The binder covered a face of the target, a Micromonosporaceae protein of peptidase inhibitor family I36, built largely from β-strands. Aromatic and aliphatic side chains lay there among polar groups and accessible backbone.

Target sequence: MKNVKRGLAWATAVVASLAVTLGPMAAPAQAARTCTGQTDSNLCLWIDLQSNGVYRIHVGIDVRYLSLADAQEYIDDPGDPFRAYIIGRNGSARFIVPVVGLGASAESGLSGDFETYVSASALNENPNGQDELRAQVLLIDTDTNTVTKTFTSGKLFGNWS

Starting minibinder, 85 residues: MRYQIPRTGGDPEPLEGADDDSTPEEVGAALARELLRRFDADPTRPEEFDLLYRDDDGELKLIIVVVEDAATVRQAAEAVAHRLA

The two are predicted to dock like this:
């Protein structure tokens, strides 16, 4: 009944909740991820159950169509160039995901990382069934305070209760 | 709700006085009341205010409103109503 000992570093698993999962974990992790994977941008959302019963929400964006110089300008200008939210099936923002990192590179353009921790109740947008969540990231021109682009992730489904 | 406001240190909340059926003008009026409330709380600095809304396709959108003082709140709110129309 014990987890495989080598195991916590390698053995985690589990994106699926199927009965045949052969994890070394003491309890199955509810992990979910989606990425848009487009040529000119990539927006990923992760929702990972933590050992203390809260969920880590991680959002990552690469705005690849921006040059290194333009990306660096977004970072150097005062103000946050991004806003990130988790939305439910009705499209309303459920909660904010605060920025925890920004970067500029030739390969990835302007990048942002966002992270927060929430209870299952924050994720439970459909109390009568399966929940549907997406991330949205808005790119802000901080010189003019205008939204230049909205990025929307694919859906993650779960029964968060 | 269709119209929401971010909060410092908290999650977005509905714009008080606006619902899913509100006209752009009613949303502008509700926004003006909220901006004036914020200037009452801190009259000494410019207010940068985010209005989150869901468009007709269900996508979350954002209007960023910068208001330098309470005297210009109505004009800013009318500009937002125009953008929503």
């Amino acid at each position: 009944m014990k987890n495989v000992k080598r195991g916590l570093a390698w053995a985690t698993a589990v994106v699926a909740s199927l009965a045949v999962t052969l994890g070394p974990m003491a309890a199955p992790a509810q992990a979910a991820r989606t990425c848009t994977g487009q040529t000119d941008s990539n927006l990923c959302l992760w929702i990972d159950l933590q050992s203390n019963g809260v969920y880590r929400i991680h959002v990552g964006i690469d705005v690849r169509y921006l040059s290194l110089a333009d990306a660096q300008e977004y970072i150097d200008d005062p103000g946050d160039p991004f806003r990130a939210y988790i939305i439910g099936r009705n499209g309303s923002a459920r909660f904010i995901v605060p920025v925890v990192g920004l970067g500029a590179s030739a390969e990835s353009g302007l990048s942002g990382d966002f992270e927060t921790y929430v209870s299952a109740s924050a994720l439970n947008e459909n109390p009568n069934g399966q929940d549907e969540l997406r991330a949205q990231v808005l790119l802000i021109d901080t010189d003019t305070n205008t939204v230049t682009k909205t990025f929307t992730s694919g859906k993650l489904f779960g029964n968060w209760s | 709700m269709r119209y929401q406001i971010p909060r410092t240190g908290g999650d977005p909340e509905p714009l008080e006085g606006a619902d899913d059926d509100s006209t752009p003008e009613e949303v502008g009026a509700a926004l003006a009341r909220e901006l004036l409330r914020r200037f009452d709380a801190d009259p000494t600095r410019p207010e940068e205010f985010d209005l989150l809304y869901r468009d007709d396709d269900g996508e979350l959108k954002l209007i960023i409103v910068v208001v330098e003082d309470a005297a210009t709140v109505r004009q800013a709110a009318e500009a937002v109503a125009h953008r929503l129309a």

All structures and binding effects described here were computed, and none has been checked by experiment. Each variant was compared with its parent, the best design up to that point.

## Variant 1: E48L/L52M/I64Y

In the starting binder, Glu48 grazed target Arg83 and Asn145, Leu52 rested on target Tyr85, and Ile64 lay against target Ile140 and Asn145. Predicted affinity decreased with these changes. No reliable pose emerged, so the responsible change could not be identified.

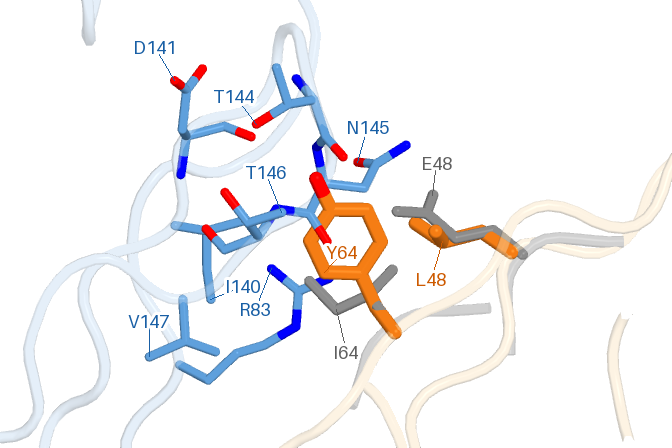
I64Y and E48L laid onto the parent's pose near Arg83, Ile140 and Asn145, with old side chains gray, new ones orange and target residues blue. Dashes in these pictures mark polar contacts in a single prediction; a bond that most other predictions lack is treated as absent in the text.

## Variant 2: P12L/D50E/A81V

Binder Pro12 sat against target Tyr85, Phe95 and Ile96, Asp50 formed a salt bridge with target Arg83, and Ala81, in the second helix, made no steady contact. The variant was predicted to bind much more tightly and became the parent.

Leu12 met target Ala93, Phe95 and Ile96, Glu50 kept the salt bridge, and Val81 still had no stable partner. Leucine may suit this hydrophobic patch, and glutamate may reach the arginine more comfortably, but neither was tested alone.

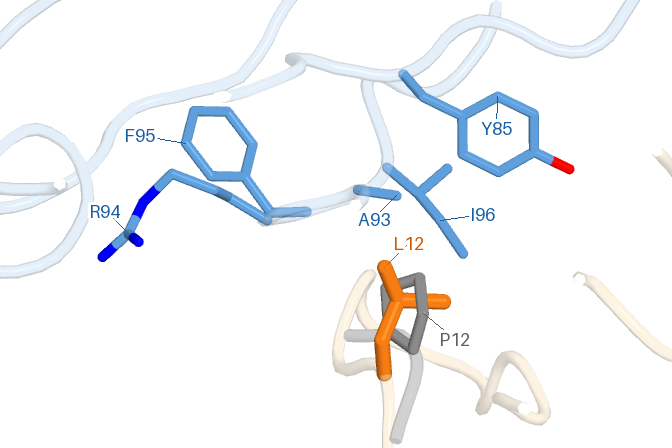
P12L beside target Tyr85, Ala93, Phe95 and Ile96.

## Variant 3: Q4W/K61Y

Gln4, on the binder's first strand, hydrogen-bonded to the backbone of target Ala93, while Lys61, on the fourth, had no lasting target contact. Predicted binding was far weaker. The complex could not be modeled with confidence, leaving the cause open.

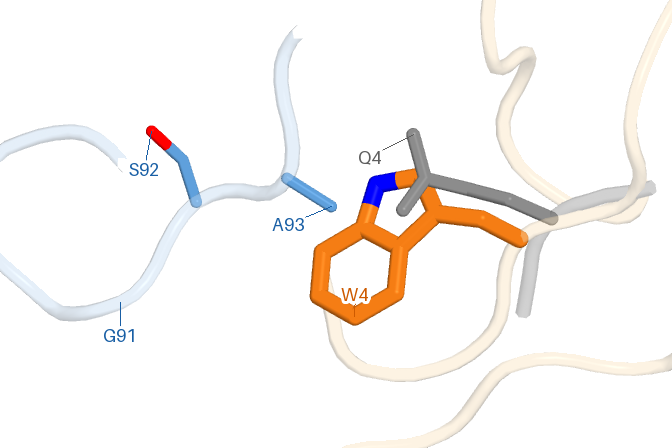
Q4W near target Gly91, Ser92 and Ala93.

## Variant 4: Q4W/L62V

The same Gln4 change was paired with one at binder Leu62, which touched target Leu138. This combination was predicted to boost binding greatly, and it became the parent, carrying P12L/D50E/A81V forward.

Trp4 lay across target Ser92 and Ala93, and Val62 still met Leu138. The pose shifted: binder Leu12 gained a backbone hydrogen bond with target Arg94, Glu50 a hydrogen bond to Tyr85, and Leu60 contact with Leu138. The smaller valine may have let the binder settle, though the credit cannot be divided. Tryptophan was evidently tolerated, which cast suspicion on K61Y in variant 3.

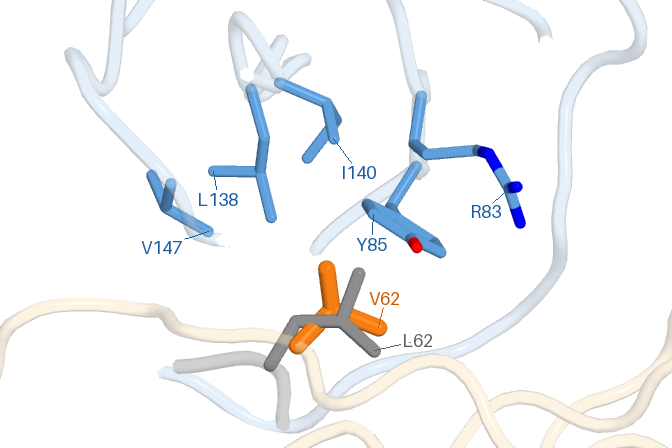
L62V among target Tyr85, Leu138, Ile140 and Val147.

## Variant 5: P6Q/E50K/L60M

Binder Pro6 leaned on target Ile96, and Glu50 engaged target Arg83 and Tyr85. Leu60 nestled against target Tyr85, Gln136 and Leu138, with a backbone hydrogen bond to Thr150. Replacing all three was expected to hurt badly. There was no dependable pose, but a lysine facing the target's arginine would plausibly turn attraction into repulsion.

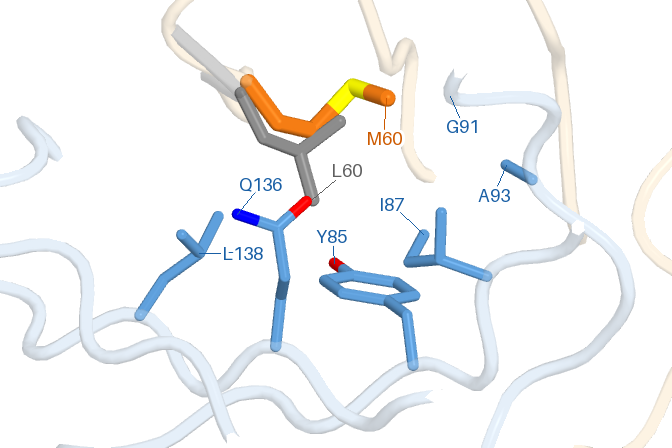
L60M laid onto the parent's pose near target Tyr85, Gln136 and Leu138.

## Variant 6: W4L/L52M/R54L

Binder Trp4 covered target Ser92 and Ala93, and Leu52 touched Tyr85. Arg54 lay against target Gly91, hydrogen-bonding to its backbone and to Gln136. Predicted affinity fell steeply, and the binder's placement became uncertain. Leucine cannot make arginine's side-chain hydrogen bonds, which may be part of the reason.

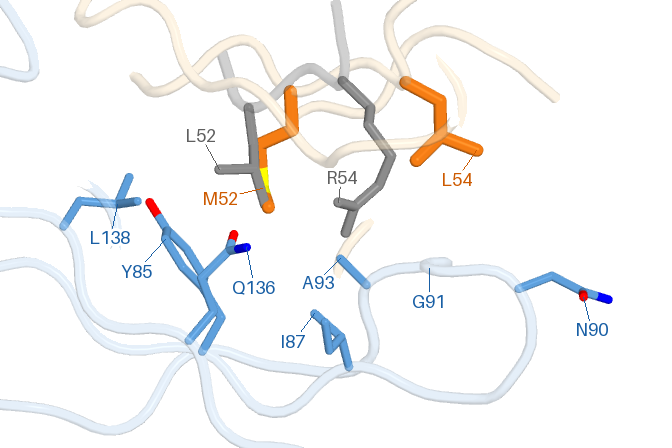
R54L and L52M near target Tyr85, Gly91 and Gln136.

## Variant 7: E48P/R54K

In this parent, Glu48 formed a salt bridge with target Arg83, and Arg54 linked target Gly91 and Gln136. The pair of changes was predicted to diminish binding sharply.

Pro48 made no steady contact. Lys54 still touched Gly91 but bonded to the backbone of target Asn90, abandoning Gln136. Binder Leu60 also lost target Leu138 and Thr150, and Ile64 lost target Arg83. Positive charge alone may not replace arginine's branched hydrogen-bonding group, although the missing salt bridge could matter as much.

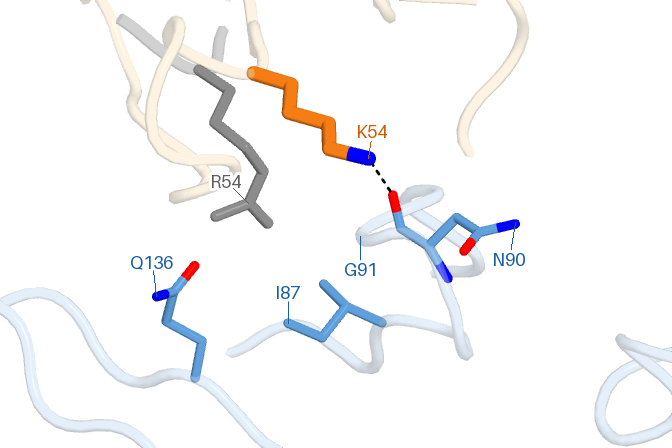
R54K beside target Asn90, Gly91 and Gln136.

## Variant 8: D11P/E50D

Asp11, on the binder's second strand, only brushed target Arg94 and Phe95, whereas Glu50 held target Arg83 and Tyr85. The variant was predicted to bind far more weakly and gave no trustworthy pose. Aspartate had reached target Arg83 in the starting design but may be too short to engage Tyr85 as well. Proline could also have distorted the strand.

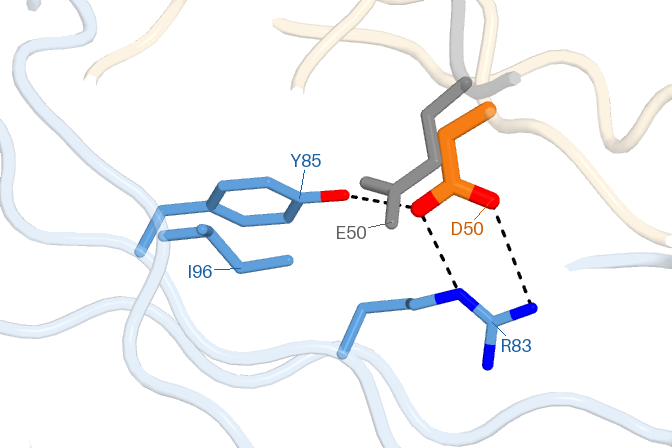
E50D near target Arg83, Tyr85 and Ile96.

## Variant 9: G10K/E48Q/E59Y

Binder Gly10 shared a backbone hydrogen bond with target Ile96, Glu48 paired with target Arg83, and Glu59 made glancing contact with target Thr150. Predicted binding was much weaker, with no well-defined arrangement of the chains. Neutral glutamine cannot form the salt bridge, which is one possible cause.

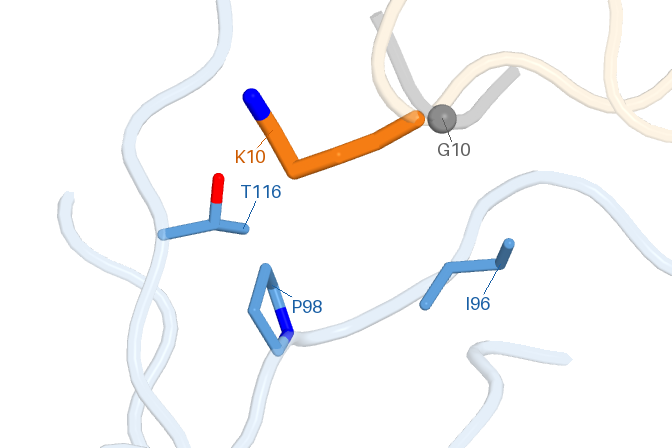
G10K near target Ile96, Pro98 and Thr116.

## Variant 10: P6G/I64K

Binder Pro6 rested on target Ile96, and Ile64 on target Arg83 and Asn145. These changes were expected to hurt considerably. Gly6 had no stable contact, Lys64 put a positive charge near target Arg83, and binder Glu48 lost its salt bridge. Repulsion probably contributed, perhaps along with the loss of proline's packing and rigidity.

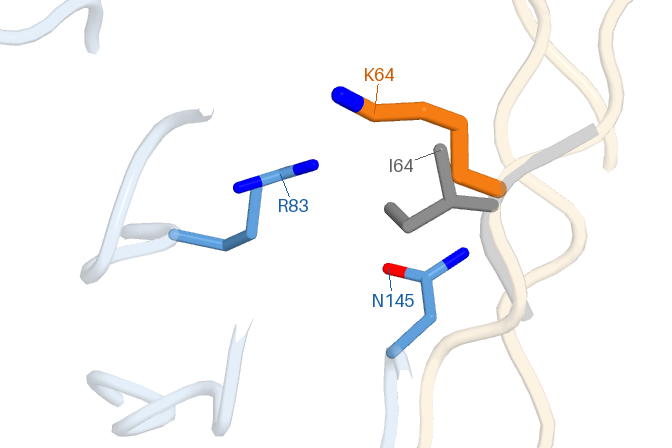
I64K beside target Arg83 and Asn145.

## Variant 11: E48K/L60I

Here the changes removed binder Glu48, the partner of target Arg83, and Leu60, which contacted target Tyr85, Gln136, Leu138 and Thr150. Predicted affinity decreased greatly.

In a shifted pose, Lys48 hydrogen-bonded to target Asn145, while Ile60 touched Gly91 and bonded through its backbone to Gln136. Binder Arg54 lost its hydrogen bonds, and Ile64 left target Arg83. Either the charge reversal or isoleucine's different branching could have displaced the binder.

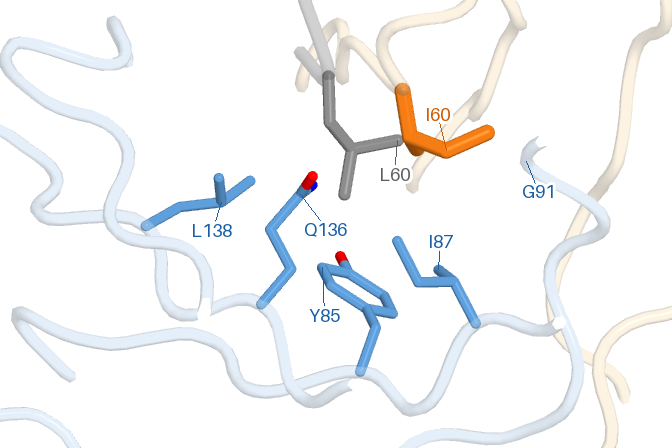
L60I among target Tyr85, Gly91, Gln136 and Leu138.

## Variant 12: E48D/R54N/V62I

The parent's Glu48 reached target Arg83, its Arg54 reached Gly91 and Gln136, and its Val62 touched Leu138. With all three replaced, predicted binding was far weaker. No convincing pose was found. The shorter polar side chains may have fallen short of their partners, or isoleucine may have crowded the interface.

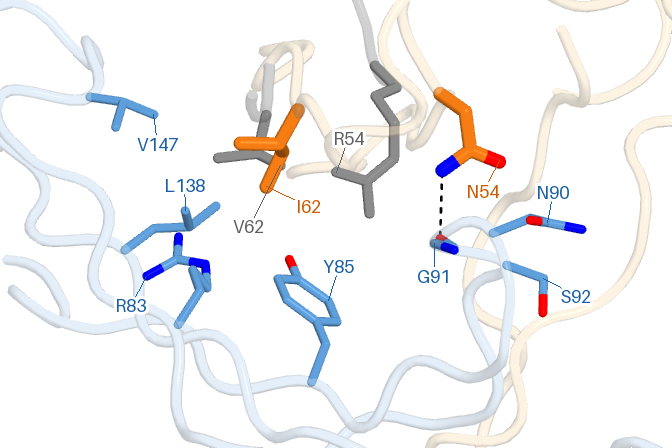
V62I and R54N near target Tyr85, Gly91 and Leu138.

## Variant 13: G10M/L60W

Binder Gly10 met target Ile96 through its backbone, and Leu60 fitted against target Tyr85, Gln136 and Leu138. The larger side chains were predicted to diminish binding.

Met10 kept the backbone bond and added packing on target Ile96 and Pro98. Trp60 lay against target Ile87, Gly91, Ala93 and Gln136, while binder Arg54 lost its hold on Gly91 and Gln136. The bulky ring probably took the arginine's place, trading hydrogen bonds for packing.

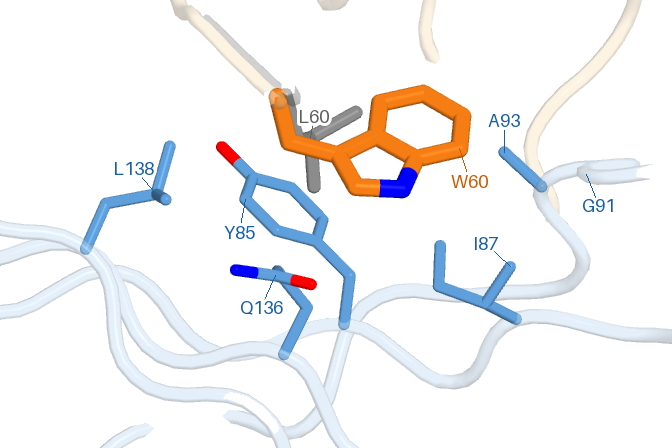
L60W among target Ile87, Gly91, Ala93 and Gln136.

## Variant 14: E50A/R83A

Binder Glu50 engaged target Arg83 and Tyr85. The binder's own Arg83, in its second helix, hydrogen-bonded to the backbone of target Asn145. Trimming both to alanine was expected to hurt severely. The pose was unreliable, consistent with the loss of polar anchors, though their separate contributions stayed unknown.

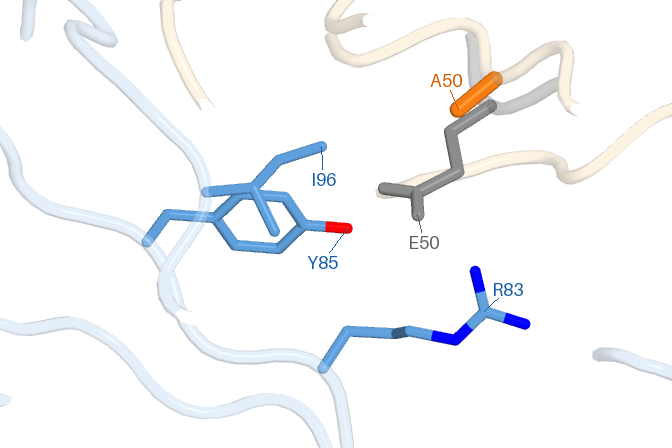
E50A laid onto the parent's pose near target Arg83, Tyr85 and Ile96.

## Variant 15: E50R/L52I/L60V

Binder Glu50, Leu52 and Leu60 all contacted target Tyr85, with Glu50 also holding target Arg83 and Leu60 touching Gln136 and Leu138. The variant was predicted to bind much more weakly.

The binder moved to a different patch. Arg50 skimmed target Pro98, Val99, Val100 and Glu115, Ile52 met Tyr117, and Val60 touched target Val54 and residues 117–119. Charge repulsion and altered packing around Tyr85 may together have disfavored the original site.

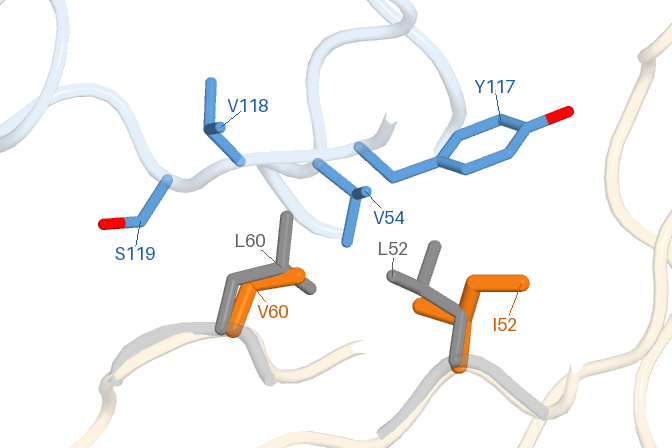
L60V and L52I near target Val54, Tyr117, Val118 and Ser119, with the old binder laid onto the new pose.

## What the target wants

Variant 4 remained the best design. It carried Q4W/P12L/D50E/L62V/A81V, had a confidently modeled interface, and was predicted to bind far more tightly than the start.

Final sequence: MRYWIPRTGGDLEPLEGADDDSTPEEVGAALARELLRRFDADPTRPEEFELLYRDDDGELKVIIVVVEDAATVRQAAEAVVHRLA

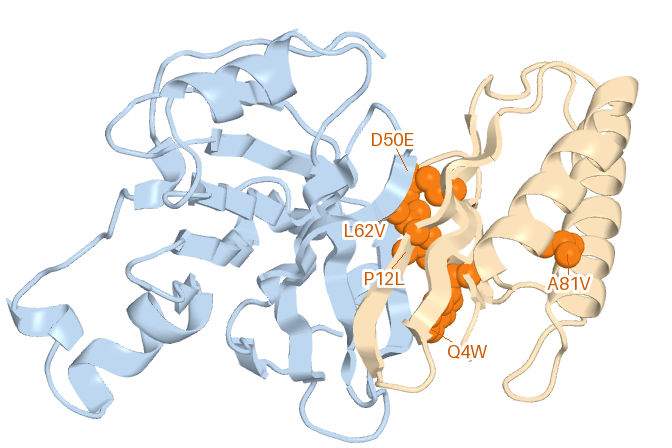
The final complex, with the target pale blue, the binder pale orange and side chains that differ from the start as orange spheres.

The predictions favored a binder whose second strand paired, through the backbones of Gly10 and Leu12, with target Ile96 and Arg94. Nonpolar side chains surrounded that pairing: Trp4 over target Ser92 and Ala93, Pro6 on Ile96, and Leu12 against Phe95 and Ile96. On the next strands, moderately sized aliphatic residues suited the surface, with Leu52 and Leu60 on target Tyr85, Val62 on Leu138, and Ile64 beside Asn145.

The favored polar anchors were long: glutamates at binder positions 48 and 50 for target Arg83, arginine at 54 for target Gly91 and Gln136, and the binder's Arg83 for the backbone of target Asn145. The predictions argued against positive charge at binder positions 48, 50 or 64, shortening these anchors, and bulk at 60 that displaces Arg54. Since every variant combined changes, these preferences remain inferences about individual positions.